# Design review: a nanobody against a Methanoregula 4Fe-4S domain protein

The surface this nanobody covers is a patchwork of helices, loops and short strands, where aromatic side chains lie among charged ones. It belongs to a 4Fe-4S double cluster binding domain-containing protein from Methanoregula sp., possibly represented here by a single domain. Every structure and binding verdict below comes from computation rather than experiment.

Target sequence: MIFAEDIINPVIRNYPCCAAWAIPVSSLATREREFFSRFFPASGTAIVLGYHIVTKDEWRWFLKEDGLHHCDADDRSKKICEEIANALGACGFRTDIVPYPGESGLQFRSVAEAAGAGRIGTNVFLLHPLWGPWIQLSVLATDAPSRYRPVCHAPVCTRCGECVLACPAGAIREDSFDGLRCRSYRAEKGEYIPAGPEKELRYCTICADVCPIGQRPWGAR

Starting nanobody: QVQLVESGGGLVQAGGSLRLSCAASGFTVSRYTMHWYRQAPGKEREWVAAIEGRSGSTHYADSVKGRFTISRDNAKNTVYLQMNSLKPEDTAVYYCNVYIAFFDFDSDEYWGQGTQVTVSA

Here is the predicted structure of the unmutated complex.
Amino acid sequence: MIFAEDIINPVIRNYPCCAAWAIPVSSLATREREFFSRFFPASGTAIVLGYHIVTKDEWRWFLKEDGLHHCDADDRSKKICEEIANALGACGFRTDIVPYPGESGLQFRSVAEAAGAGRIGTNVFLLHPLWGPWIQLSVLATDAPSRYRPVCHAPVCTRCGECVLACPAGAIREDSFDGLRCRSYRAEKGEYIPAGPEKELRYCTICADVCPIGQRPWGAR
Amino acid sequence: QVQLVESGGGLVQAGGSLRLSCAASGFTVSRYTMHWYRQAPGKEREWVAAIEGRSGSTHYADSVKGRFTISRDNAKNTVYLQMNSLKPEDTAVYYCNVYIAFFDFDSDEYWGQGTQVTVSA
């Protein structure tokens, strides 16, 4: 039997900035299982791609002429996802790139946590054990089987509270996150930074910047 | 501001039809997956149907397949739910829903106020 990992791992070896995980849909929590049954009913495996963010510029988001938001890390991740999907297709498996969370409501960090990529921290990022919050996530759905075995993962977040103290909106509490407050605070400043023909999304990373896990991307902030 | 306004509910006899509308403002419906949910008295909210943003592909709960059709009119920025062969168990408040995010942790769900559908025997 050929497993998804056997096909994915050779692709990922070409990309030191990336890691990948696969998990059976049946091992996901109820909300995530329902997503796959609705939108990808023939796919029994979710694949997570993580792209390590090492420079600040690669995680700046811009509204482009196609009416979509782009960042270099996400664009590069999607090309790697296409390469993974093509490799799985060459072995006879169907594979789809799952639309970004705003289209479907699938929380990629929840799938990634279940797959063993890391643990969700107080700042609500998926925290990779080495990269911290500096990971761009992508998800694919495939009918290739997974080797995954359930593993109890140790927490990554130390519950230090730096993100709680640093959040300018007061949106992060020790045991909760107020996404509406976070978004409203950013909206009061304007959704976009005005600059030339391209609009840069006013994207706050303060709660990630102060996180002691991983290394903050280099570049001006 | 993102806003969703449902309309078209009412009282109808079993076997009848209704068409629900969800007028959206503050975003473009063809960019995002739009959903219909329903909630009967004393029950949990139940997913009914979805139309994918870019592809336009449609998806349905098993309980409504073949009877309900989700569609949209991009010029009117409106999503519809055509409900045929209605049964008393379809009685519920019907909600329009969209999930708007640029990033996994920076995401919000938006709900309309709902429209009542009552199917009498």

Residues are numbered sequentially along each chain, without an antibody numbering scheme. At the start, the binder's CDR2 and nearby framework gather around target Arg38 and Phe39. Its CDR3 runs along the target's Tyr100–Arg109 stretch and reaches Val124, Phe125 and Arg183. Each variant is made from the best design so far and compared with it.

## 1. A101K

Binder Ala101, in CDR3, only brushes target Tyr100 and Gly102. Lysine here is predicted to impair binding severely, and the edit is dropped. The variant has no reliable pose, so its contacts are unknown. A long, charged side chain may simply not fit this close to the target's backbone.

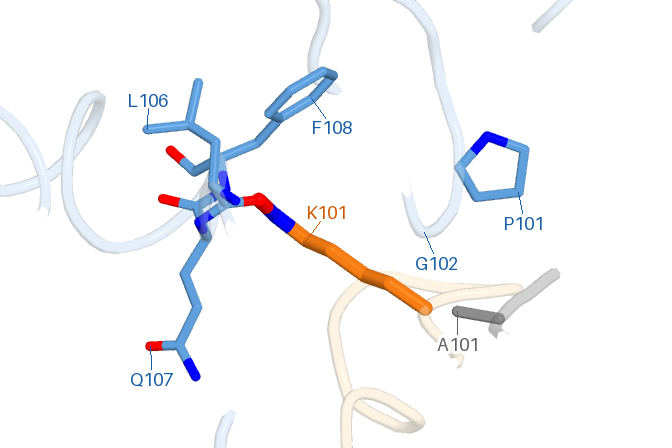
A101K near target Pro101, Gly102 and Gln107, with the old side chain gray, the new one orange and target residues blue. Dashes in these pictures mark polar contacts in a single prediction; only those that persist from model to model count as bonds in the text.

## 2. F105R

Binder Phe105, also in CDR3, rests against target Val124, Phe125 and Tyr203. With arginine, computed binding goes up, making this the best design so far. Arg105 keeps Val124 and Phe125 and trades Tyr203 for Phe177, while binder Tyr99 settles against target Gln107. The site seems to suit a flexible chain that offers both a nonpolar stem and a positive tip.

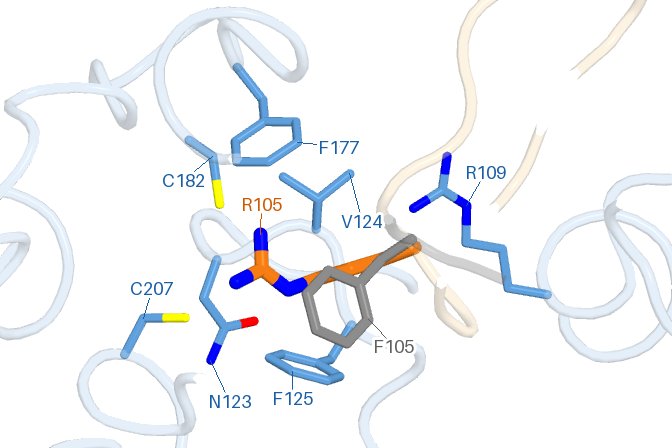
F105R among target Asn123, Val124, Phe125 and Phe177.

## 3. R54K

In CDR2, binder Arg54 lies against target Leu68 and Glu103, forming a salt bridge with the latter. The change to lysine is predicted to impair binding and is not kept. Lys54 retains Leu68 but loses Glu103, and binder Arg105 leaves target Phe177. Despite new CDR3 contacts with target Pro101 and Leu180, charge alone appears insufficient: the bridge probably needs arginine's reach and broad guanidinium group.

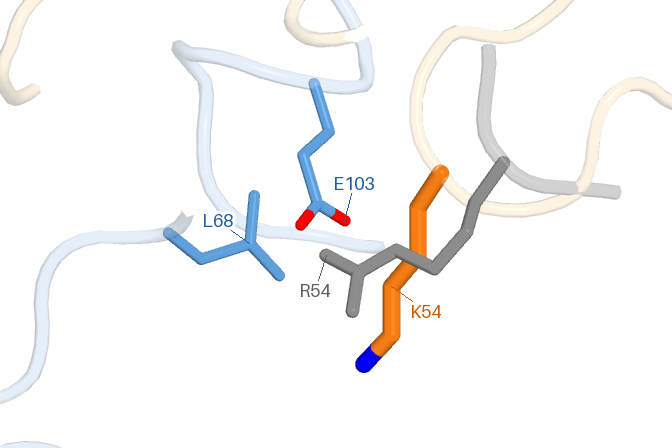
R54K beside target Leu68 and Glu103.

## 4. E109Q

Binder Glu109, late in CDR3, makes a salt bridge with target Arg31. Computed binding goes down sharply with glutamine, so glutamate stays. No dependable pose emerges. Because glutamine has nearly the same shape but no charge, the ion pair is the likely requirement.

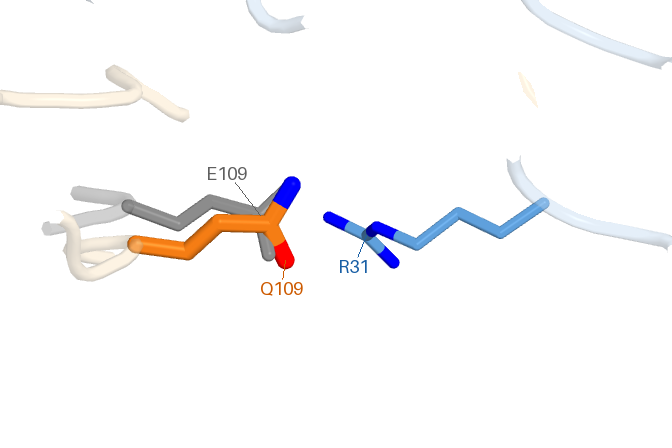
E109Q next to target Arg31.

## 5. R105K

Binder Arg105 contacts target Val124, Phe125 and Phe177. Lysine leaves computed binding about level, and arginine is retained. Lys105 holds Val124 and Phe125 without Phe177. Elsewhere, binder Asp108 gains target Gly179, and binder Tyr99 loses its packing against target Gln107. Either long, positive side chain seems to serve, which suggests Phe177 is not the main source of the earlier gain.

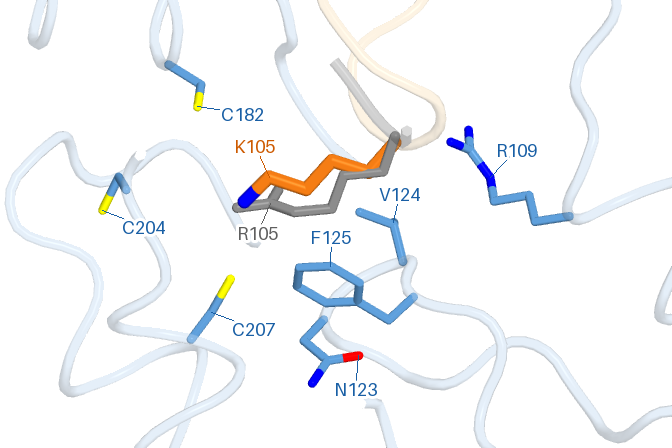
R105K with target Arg109, Asn123, Val124 and Phe125.

## 6. F103M

Binder Phe103, in CDR3, sits against target Arg186, Leu201 and Tyr203. Methionine is predicted to make little difference and is not adopted. Met103 keeps Tyr203 and meets Trp61 in place of the others, with minor contact shifts elsewhere. Hydrophobic bulk probably matters more here than an aromatic ring.

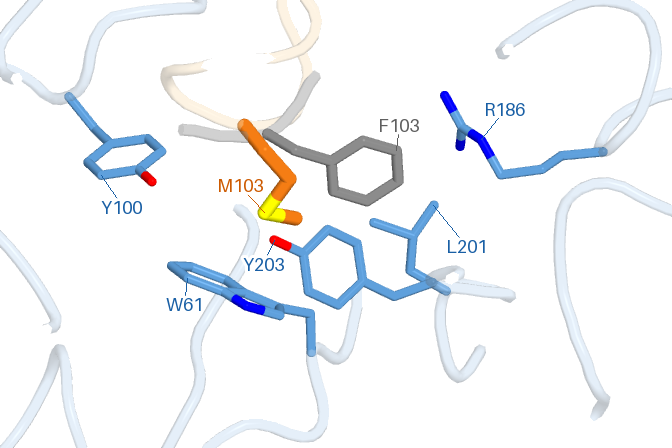
F103M amid target Trp61, Arg186, Leu201 and Tyr203.

## 7. A50F

Binder Ala50, at the start of CDR2, touches target Phe39. Placing phenylalanine here is predicted to impair binding heavily, and alanine remains. The variant cannot be placed with confidence. Binder Thr33, His35, Glu52 and His59 already surround Phe39, so an added ring probably takes space that the target's own ring needs.

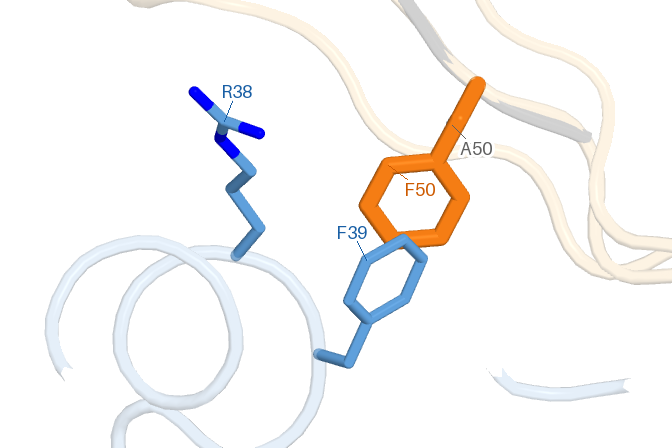
A50F laid onto the earlier design's pose, by target Arg38 and Phe39.

## 8. A101H

Binder Ala101 grazes target Tyr100, Pro101 and Gly102. With histidine, computed binding goes down, and the edit is discarded. His101 presses against target Pro101 and Gly105 and hydrogen-bonds to the Gly105 backbone, but binder Thr33 loses its backbone-to-backbone hydrogen bond with target Glu103. Like lysine, the ring may be too large, gaining local contacts while disturbing the fit nearby.

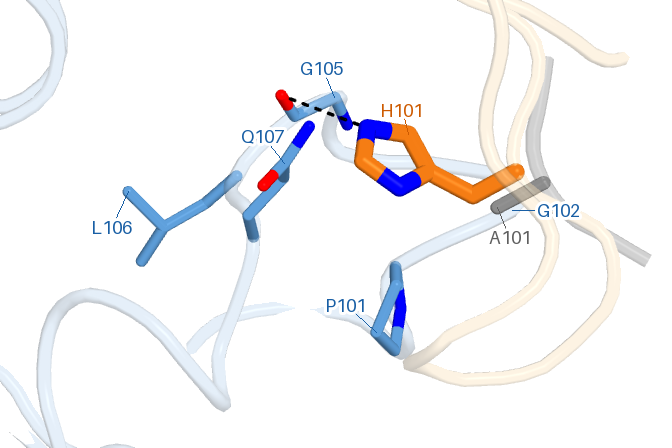
A101H near target Pro101, Gly102 and Gly105.

## 9. Y32T

Binder Tyr32, in CDR1, makes only glancing contact with target Gly102 and Glu103. Threonine is predicted to improve binding, and the variant becomes the best design so far. Thr32 touches the same residues just as lightly. Binder Asp104 gains contact with target Pro101, but that also happens with R54K and F103M, so the contacts do not explain the improvement.

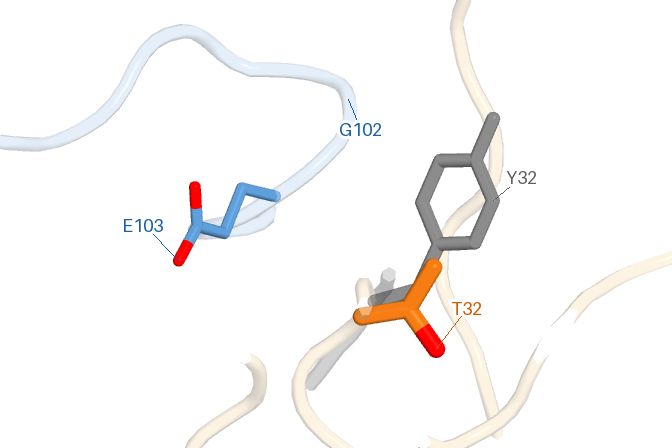
Y32T beside target Gly102 and Glu103.

## 10. D104L

Binder Asp104, in the middle of CDR3, nestles against target Pro101, Gln107, Phe108 and Arg109 and hydrogen-bonds to the backbone of Phe108 and Arg109. Leucine sends computed binding steeply down and is rejected. No trustworthy pose is found. Leucine is similar in shape but cannot accept hydrogen bonds, so it would probably leave those backbone amides without a partner.

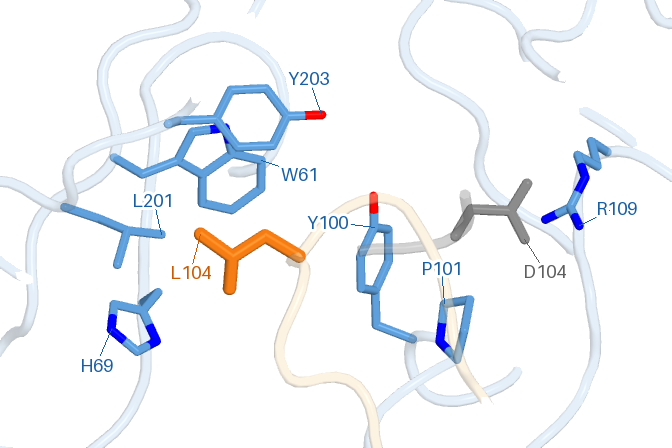
D104L laid onto the earlier design's pose, with target Tyr100, Pro101 and Arg109.

## 11. A101V

In the best design so far, binder Ala101 rests on target Pro101. Valine is predicted to improve binding greatly and is carried forward. Val101 fits against target Pro101, Gly105 and Gln107. Binder Asp106 moves its salt bridge from target Arg186 to Arg183 and gains Phe177 and Gly179, while binder Phe102 leaves target His69. Taken with lysine and histidine, this suggests a small hollow that alanine underfills and a compact, nonpolar branch fills without crowding.

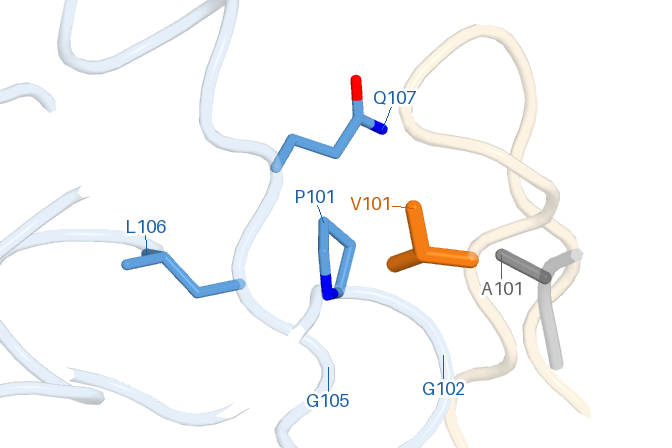
A101V against target Pro101, Gly105 and Gln107.

## 12. D104Q

Binder Asp104 now contacts target Pro101, Phe108 and Arg109, with its hydrogen bonds to the target backbone intact. Glutamine is predicted to impair binding drastically, so aspartate stays. The pose is too uncertain to interpret. Glutamine can form hydrogen bonds but is longer and neutral, suggesting that polarity cannot substitute for aspartate's length and charge.

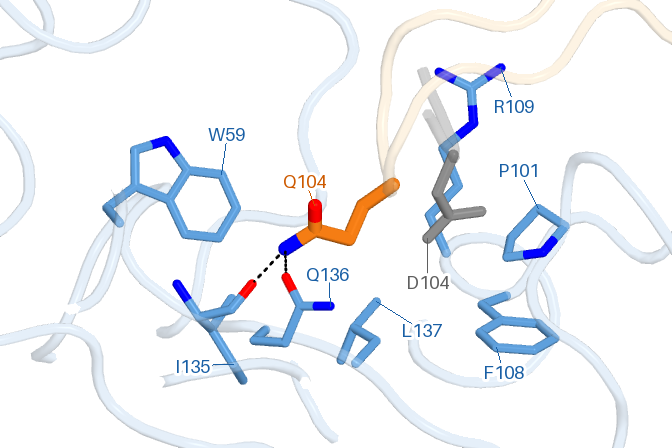
D104Q near target Pro101, Phe108 and Arg109.

## 13. G53A

Binder Gly53, in CDR2, just skims target Glu103. Computed binding is essentially unchanged with alanine, and glycine is kept. Ala53 makes firmer contact with Glu103, but the backbone of binder Arg54 loses its hydrogen bond to that residue. The gain and loss may cancel.

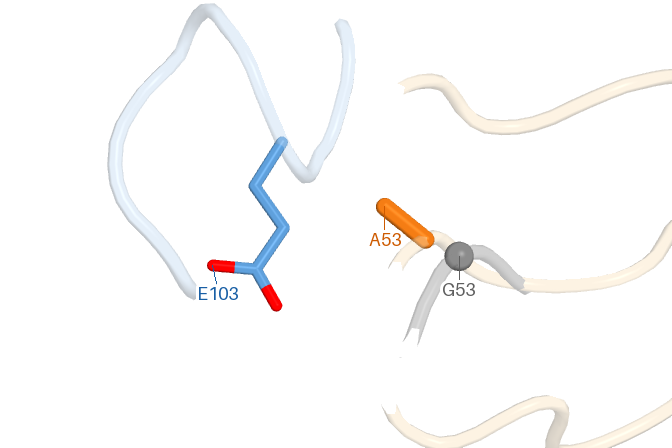
G53A next to target Glu103.

## 14. R31K

The binder's own Arg31, in CDR1, lightly touches target Gly67, Tyr100, Gly102 and Glu103. With lysine, computed binding holds steady, and the edit is set aside. Lys31 brushes the same residues apart from Tyr100. This position appears peripheral, with no salt bridge that depends on arginine's shape.

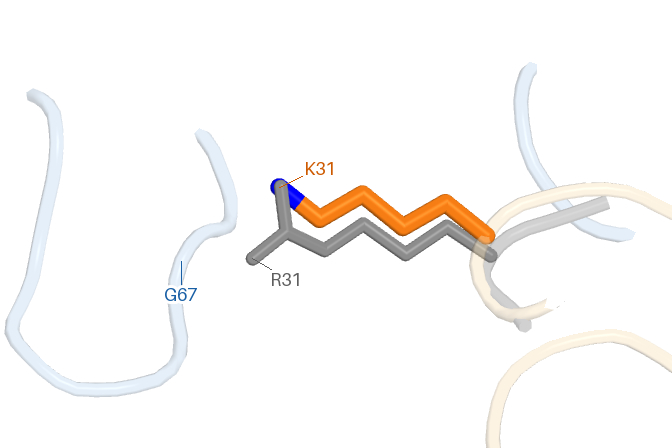
R31K by target Gly67.

## 15. D108W

Binder Asp108, in CDR3, forms a salt bridge with target Arg183. Tryptophan is predicted to impair binding and is not taken up. Trp108 spreads over target Gly179, Leu180 and Arg183, and binder Phe102 gains target Arg186. However, the original salt bridge disappears, as does the one from binder Asp106 to Arg183. The added packing apparently cannot repay the lost charge pairing.

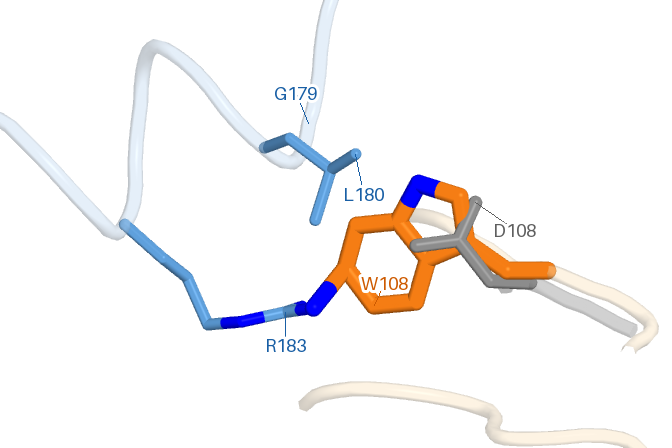
D108W with target Gly179, Leu180 and Arg183.

## 16. D104S

Binder Asp104 lies against target Pro101 and hydrogen-bonds to the backbone of target Phe108 and Arg109. With serine, computed binding goes down by a wide margin, and aspartate is retained. Ser104 makes no consistent contact with the target. Since nonpolar, longer and shorter replacements all fare badly, the site probably needs a carboxylate at aspartate's reach.

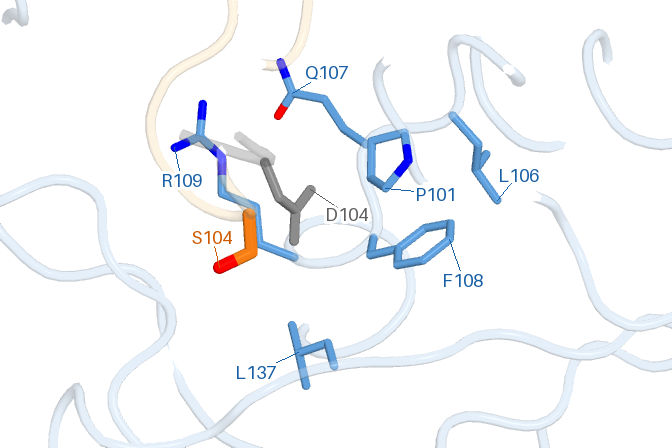
D104S near target Pro101, Gln107, Phe108 and Arg109.

## The best design overall

The best design carries Y32T/A101V/F105R. It has a confidently modelled interface and is predicted to bind far better than the starting nanobody.

Final nanobody: QVQLVESGGGLVQAGGSLRLSCAASGFTVSRTTMHWYRQAPGKEREWVAAIEGRSGSTHYADSVKGRFTISRDNAKNTVYLQMNSLKPEDTAVYYCNVYIVFFDRDSDEYWGQGTQVTVSA

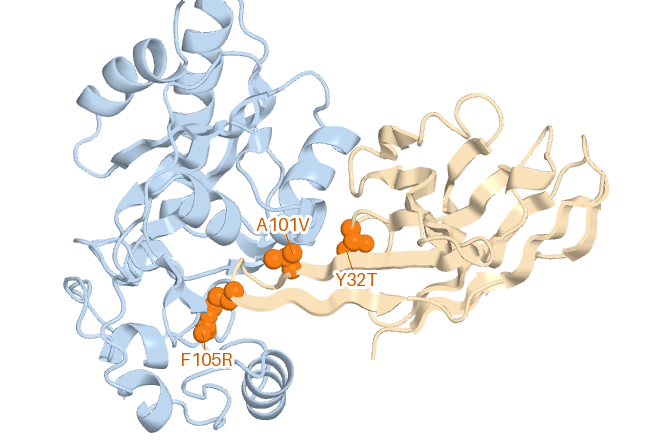
The whole final complex, with the target pale blue, the binder pale orange and the side chains that differ from the start as orange spheres.

## What this target wants from a binder

The predictions favor a binder that preserves its polar anchors. Asp104 should face the backbone of target Phe108 and Arg109, and Glu109 should pair with target Arg31. Arg54 belongs opposite target Glu103, and Asp106 and Asp108 beside target Arg183, though Asp106 is not tested by an edit.

Around these anchors, the models prefer compact valine at binder position 101, against target Pro101, Gly105 and Gln107. Position 105 suits arginine or lysine beside target Val124 and Phe125, and position 103 takes phenylalanine or methionine against target Tyr203. Threonine is favored over tyrosine at position 32 for unclear reasons, while positions 31 and 53 tolerate the conservative edits tried.

The predictions argue against neutralizing the binder's acids at 104, 108 or 109, shortening Arg54 to lysine, placing large side chains at 101, or crowding target Phe39 from position 50. Extra contacts do not appear to help when they cost an existing salt bridge or backbone hydrogen bond.